# Substitutions in a nanobody designed against a clostridial PTS EIIB protein

The target was a PTS EIIB type-2 domain-containing protein from Clostridia.

Target sequence: MKRIMAVCGSGLGSSFMVEMNITEVLRELGVEDQYEASHTSLADVTASDADIFVTGLDLADSASHLPELIVLDSLLDRDELKRKISEKLGL

Starting nanobody, numbered sequentially along the chain: QLQLVESGGGLVQAGGSLRLSCTASGSYTVMGWFRQGPGKEREFVAYIIVSNGSTYYADSVKGRFTISRDNAKNTLYLQMNSLKSEDTAVYYCAASQRRGSDYEAVWGKGTRVTVSS

Co-folded model of the target and the binder:
Amino acid sequence: MKRIMAVCGSGLGSSFMVEMNITEVLRELGVEDQYEASHTSLADVTASDADIFVTGLDLADSASHLPELIVLDSLLDRDELKRKISEKLGL
Amino acid sequence: QLQLVESGGGLVQAGGSLRLSCTASGSYTVMGWFRQGPGKEREFVAYIIVSNGSTYYADSVKGRFTISRDNAKNTLYLQMNSLKSEDTAVYYCAASQRRGSDYEAVWGKGTRVTVSS
Repeated sequence: MKRIMAVCGSGLGSSFMVEMNITEVLRELGVEDQYEASHTSLADVTASDADIFVTGLDLADSASHLPELIVLDSLLDRDELKRKISEKLGL
Repeated sequence: QLQLVESGGGLVQAGGSLRLSCTASGSYTVMGWFRQGPGKEREFVAYIIVSNGSTYYADSVKGRFTISRDNAKNTLYLQMNSLKSEDTAVYYCAASQRRGSDYEAVWGKGTRVTVSS
């Protein structure tokens, strides 16, 4: 089981929302039995916590040390999220 | 062990109002509402940050829905005003809790809202 982790600043609200959207995208792509989603804050995250990381544009520089980083222009844009996850997964 | 129980769903006419409740047992950092309409994917509605009460809403409900929380009752609310047929869905309470080195979302079973036109 591979992991995709949403990362936000403090408060965890935006990464909570993004994780739920990742879960729905994984189900739509038919890979929910291969990948699981989680969320955390930038302050708590380490590079070994997941295989793929997802964050917003405002944190991209601060999260540049994370491997396999997906940067979203809009956290609510489901089509952007699906496209970028599909590209990362080679689908 | 986290348990989330939604209530308050029902049938309401378009333009009407309804208040959903989610009673929780446990500690959380974020709580929120998601919904799944007929034949659609589950979508975000709103969240509230427990520590400071900050809220965030999906554009489709902003100005019509209000999320709030009663700390004494450990209960999350969603006040839904000016309801539209598009708001017909099963509404799920969700919360974030720490698990080891990360956080995970936990879900309630949902409560059904039907908006008739």

All structures and binding outcomes here were predicted by a model, and none was measured in an experiment.

## S96V

Binding-wise, the S96V variant was predicted to be severely impaired relative to the starting design, which remained the reference. Ser96, in the nanobody's CDR3 loop, had rested against target Phe16 and hydrogen-bonded to target His39. With valine, the model could not place the nanobody confidently. Losing the hydroxyl, adding a branched side chain, or both may have been responsible.

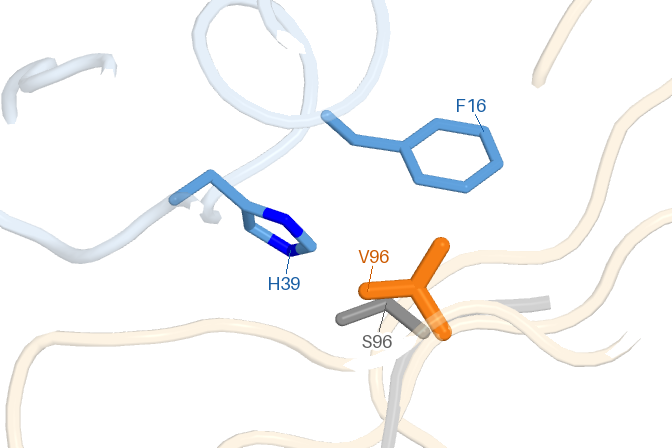
S96V laid onto the reference pose, with the old side chain in gray, the new one in orange, and target Phe16 and His39 in blue. In every panel, a dashed line is a polar contact in that particular model; the text goes by what most predictions agree on, which may be fewer bonds.

## D102I

The predicted consequence of D102I was stronger binding, and this variant became the reference. In CDR3, Asp102 had touched target Met5 and hydrogen-bonded to target Ser38. Isoleucine gave up that bond but lay against the target's Arg3, Met5 and Asp49. A nonpolar side chain probably suited the methionine better, and it avoided putting a negative charge near Asp49.

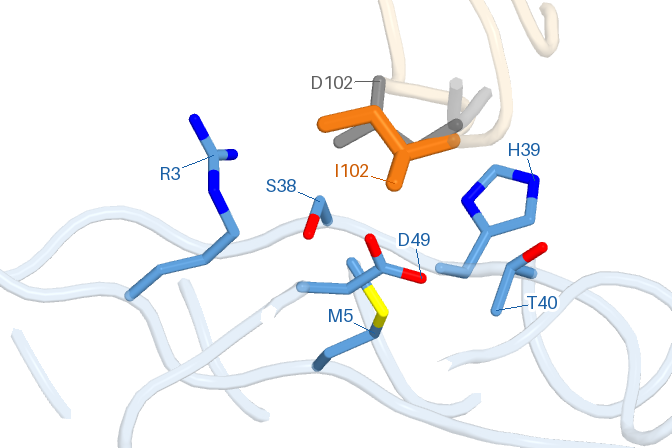
D102I with target Arg3, Met5, Ser38 and Asp49.

## Y56F

Given Y56F, the model expected essentially unaltered binding, so the reference kept its tyrosine. Nanobody Tyr56, just past CDR2, leaned on target Met17, and phenylalanine did the same. The hydroxyl therefore seemed to contribute little.

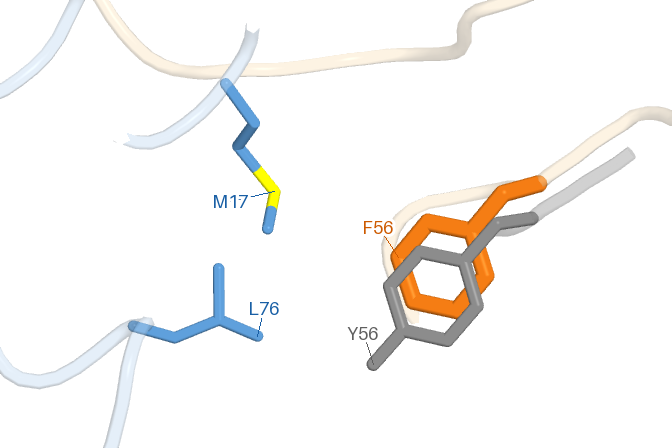
Y56F with target Met17 and Leu76.

## Y103T

In predicted binding, the Y103T variant fell far below the reference. Tyr103 of CDR3 had nestled against the target's Leu12, His39 and Thr40, while its backbone hydrogen-bonded to that of His39, on a target strand. Threonine yielded no reliable model of the complex. It was plausibly too short to cover the surface that the ring had occupied.

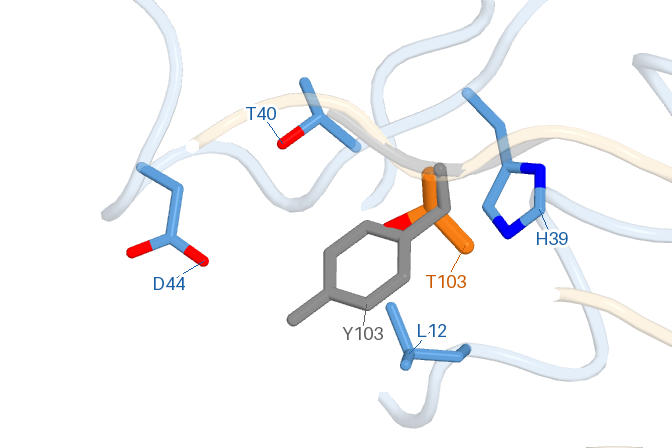
Y103T with target Leu12, His39, Thr40 and Asp44.

## A95G

The computed effect of A95G was to preserve binding at about the same level, and the substitution was not kept. Nanobody Ala95, at the base of CDR3, only grazed target Phe16, as did glycine. Nanobody Glu104 lost its contact with target Ser38, at no evident overall cost.

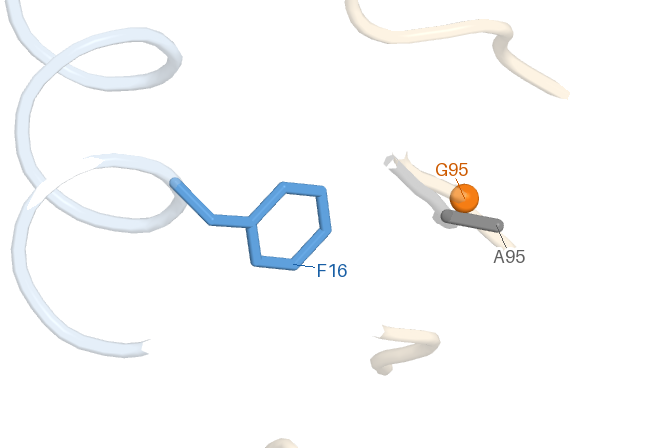
A95G beside target Phe16.

## Y56V

With Y56V, the model expected binding much like that of the reference, which stayed in place. Unlike the nanobody's tyrosine, valine held no steady contact with target Met17 or any other target residue. Together with Y56F, this suggested that the ring at position 56 was dispensable even though it touched the target.

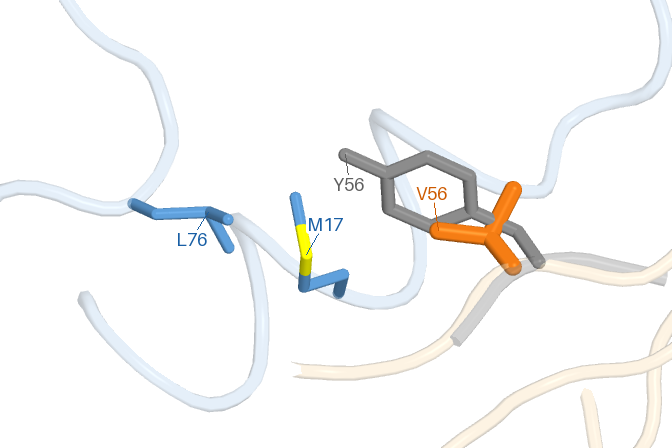
Y56V with target Met17 and Leu76.

## E104R

Binding-wise, the E104R variant was predicted to be improved, making D102I/E104R the reference. Glu104 in CDR3 had formed a salt bridge with target Arg3, but it also sat near the like charge of target Glu36. Arginine formed a salt bridge with Glu36 instead and kept the contact with target Ser38. Turning repulsion into attraction apparently outweighed the loss of both the old bridge and nanobody Ile102's contact with Arg3.

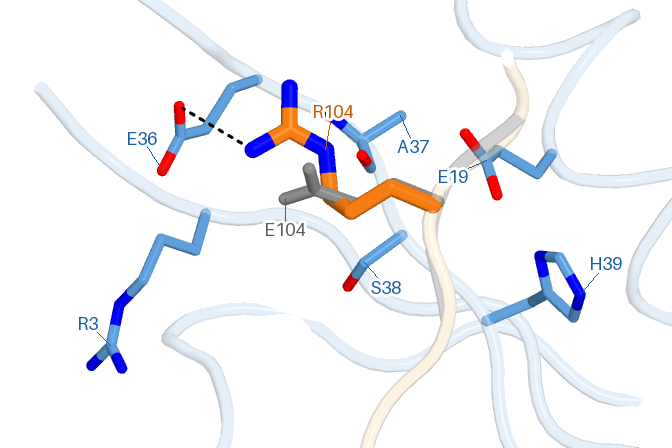
E104R with target Arg3, Glu36 and Ser38.

## M31A

The modelled consequence of M31A was strengthened binding, and M31A/D102I/E104R became the reference. Nanobody residue 31, at the end of CDR1, scarcely reached target Phe16 as either methionine or alanine, so its own contacts did not explain the gain.

Among the shifts elsewhere, nanobody Ala94 met target Met20 and nanobody Glu41 met target Arg78, while nanobody Tyr47 left target Met17. The smaller side chain may have let the binding face settle differently.

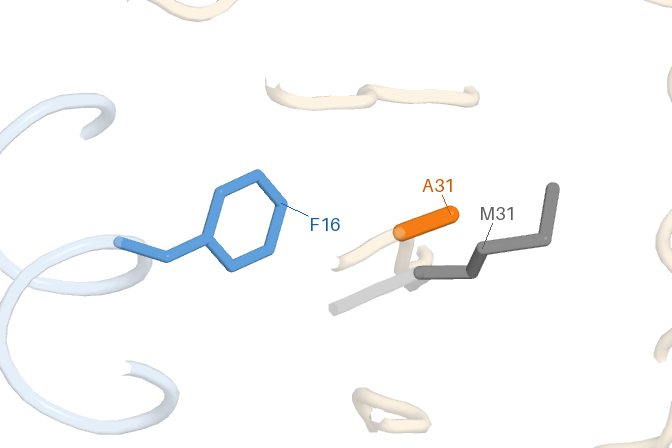
M31A beside target Phe16.

## I102P

Given I102P, the model expected greatly diminished binding, and isoleucine stayed. Proline still touched target Met5 but exchanged target Asp49 for Ser38, a modest change for so large a drop. Because proline restricts the backbone and lacks an amide hydrogen, it may have strained CDR3 just before nanobody Tyr103 paired with the target strand.

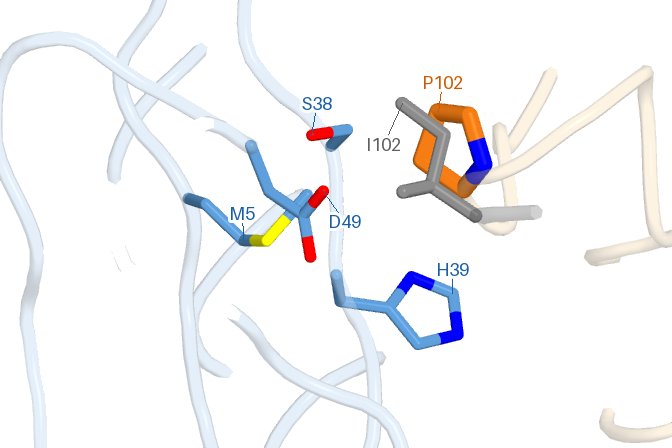
I102P with target Met5, Ser38 and Asp49.

## Y47S

For binding, the Y47S variant was predicted to be far worse than the reference. Nanobody Tyr47, at the start of CDR2, had covered Gly13 and Phe16 on a target helix. Serine retained only Phe16, and nanobody Phe44 also lost target Leu76. A large ring probably filled the space over the glycine in a way serine could not. A new salt bridge between nanobody Glu41 and target Arg78 did not compensate.

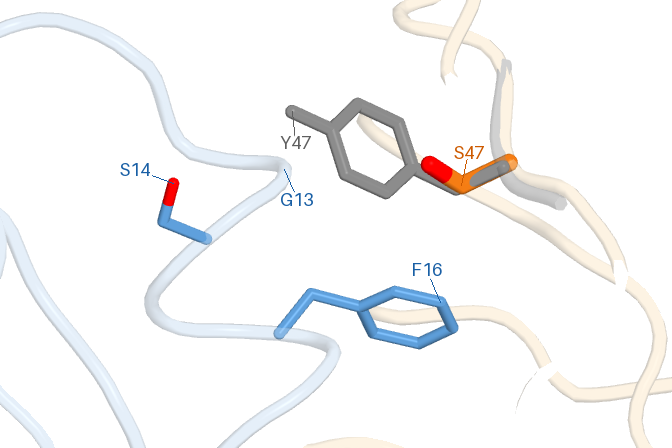
Y47S with target Gly13, Ser14 and Phe16.

## A105K

The predicted result of A105K was much weaker binding, so it was not carried forward. Ala105, late in CDR3, had fitted against target Phe16 and Met20, with a hydrogen bond from its backbone to target Glu19. Lysine touched Phe16 and Glu19 and bonded to the Phe16 backbone, but lost both the Met20 contact and the original hydrogen bond. A long, charged side chain seemed ill suited to this largely nonpolar spot.

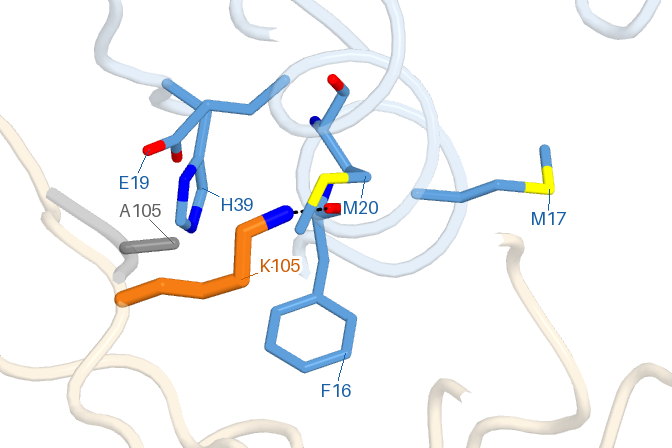
A105K with target Phe16, Glu19 and Met20.

## Y103G

With Y103G, the model expected binding far below that of the reference. Glycine preserved the backbone pairing with target His39, but the tyrosine's packing against target Leu12, His39 and Thr40 disappeared. Read alongside Y103T, this implied that the large side chain mattered and that backbone bonding alone was insufficient. Glycine may also have loosened the loop.

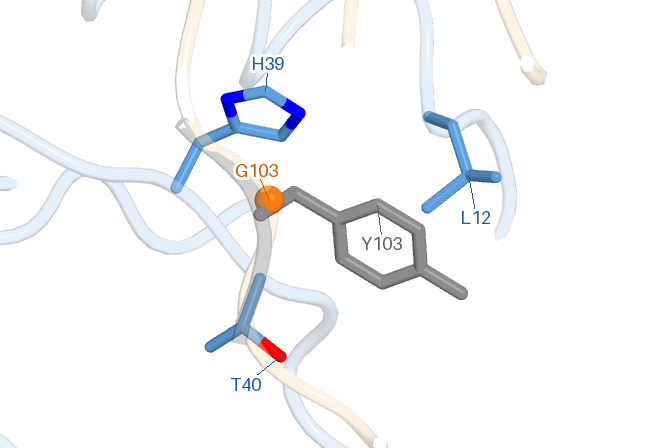
Y103G with target Leu12, His39 and Thr40.

## V30E

Binding-wise, the V30E variant was computed to be heavily impaired, and the reference was unchanged. Val30 in CDR1 had sat against target Leu12 and Phe16, whereas glutamate kept only Phe16. Nanobody Phe34 also parted from target Met20. The likely problem was placing a carboxylate, which prefers water, against hydrophobic side chains.

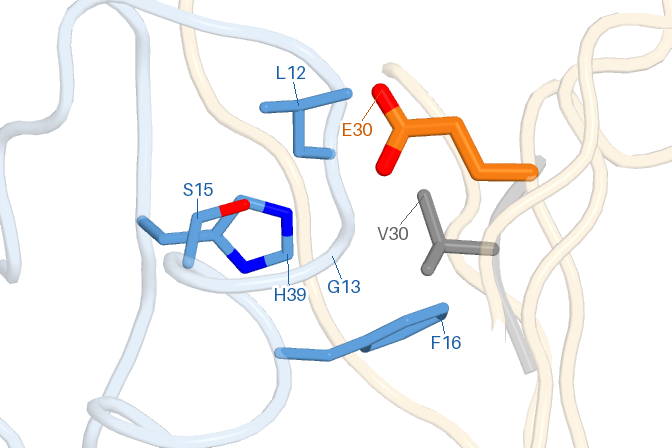
V30E with target Leu12, Gly13 and Phe16.

## Y47A

The expected consequence of Y47A was sharply weakened binding, so tyrosine was retained. Where the ring had spanned target Gly13 and Phe16, alanine made no lasting target contact, and nanobody Phe44 again lost target Leu76. Since both serine and alanine fared poorly, missing bulk was a better explanation than polarity.

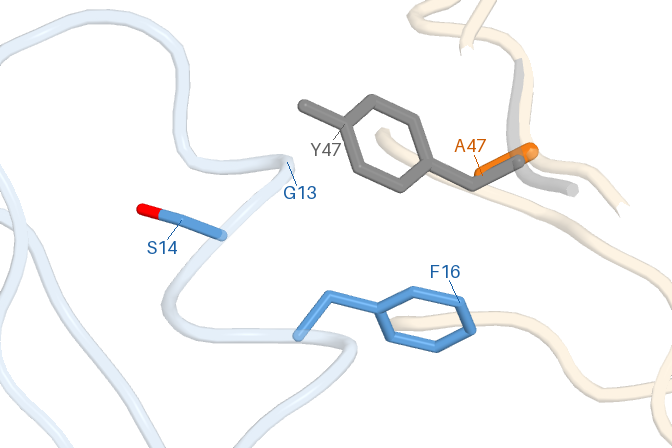
Y47A with target Gly13, Ser14 and Phe16.

## G32V

Given G32V, the model expected much poorer binding than for the reference. Gly32, on the nanobody strand following CDR1, had only brushed target Phe16. Valine pressed directly on target Phe16 and Met17, but nanobody Phe34 lost Phe16 and nanobody Phe44 lost target Leu76. The added bulk appeared to gain its contacts by disrupting those of its aromatic neighbors.

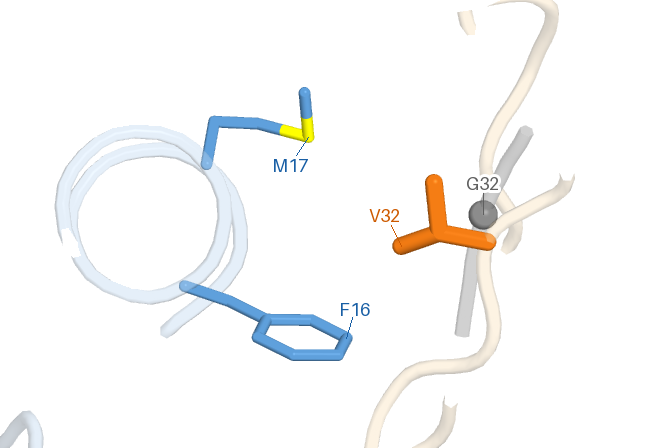
G32V with target Phe16 and Met17.

## A95E

In modelled binding, the A95E variant was far inferior to the reference. Glutamate, like alanine, hardly touched target Phe16, so direct contacts offered little explanation. Farther away, nanobody Arg42 lost its salt bridge with target Glu24. As glycine had been tolerated here, the larger, charged residue may have disturbed the base of CDR3.

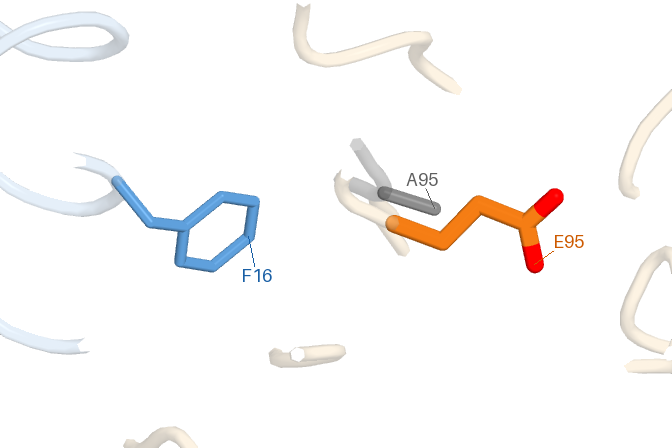
A95E beside target Phe16.

## G32K

The predicted consequence of G32K was a steep loss of binding, and glycine stayed. The nanobody's Gly32 had lain just within reach of target Phe16, but with lysine the model found no dependable arrangement of the two proteins. As with valine, a lack of room was the likely cause, perhaps compounded by burying a charge.

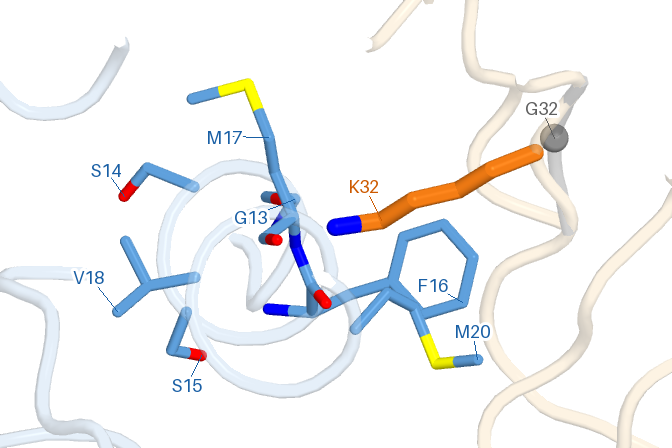
G32K laid onto the reference pose, with target Gly13, Phe16, Met17 and Met20.

## The final design: M31A/D102I/E104R

The best design carried M31A/D102I/E104R. It was predicted to bind far better than the starting nanobody, and its interface was modelled with confidence.

Final sequence: QLQLVESGGGLVQAGGSLRLSCTASGSYTVAGWFRQGPGKEREFVAYIIVSNGSTYYADSVKGRFTISRDNAKNTLYLQMNSLKSEDTAVYYCAASQRRGSIYRAVWGKGTRVTVSS

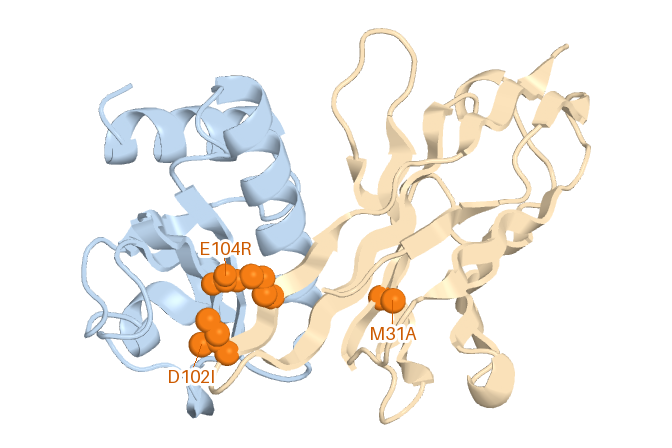
The whole final complex, with the target in pale blue, the nanobody in pale orange, and the M31A/D102I/E104R side chains as orange spheres.

## What this target wants from a binder

The predictions favored a close, nonpolar fit around the target helix bearing Gly13, Phe16, Met17 and Met20. The nanobody supplied aromatic rings at Phe34, Phe44, Tyr47 and Trp107, with smaller side chains at Val30, Ala94 and Ala105. Of these, only positions 30, 47 and 105 were varied, and they pointed to a hydrophobic residue at 30, a large ring at 47 and a compact residue at 105. Nearby, the model preferred glycine at nanobody position 32 and alanine over methionine at 31, and it accepted alanine or glycine at 95. Position 56 tolerated both phenylalanine and valine.

Along the target's strands, the predictions favored a CDR3 matched to each neighbor: a small hydrogen-bonding serine at 96 for target His39, isoleucine at 102 against target Met5, tyrosine at 103 across target Leu12, His39 and Thr40, and a positive charge at 104 facing target Glu36.

The changes to avoid in the nanobody, according to the model, were charged side chains around target Phe16, added bulk at 32, valine at 96, proline at 102, and small replacements for the tyrosines at 47 and 103. An extra salt bridge to target Arg78 appeared in several of the poor variants, suggesting that it could not make up for a disturbed fit at the center of the interface.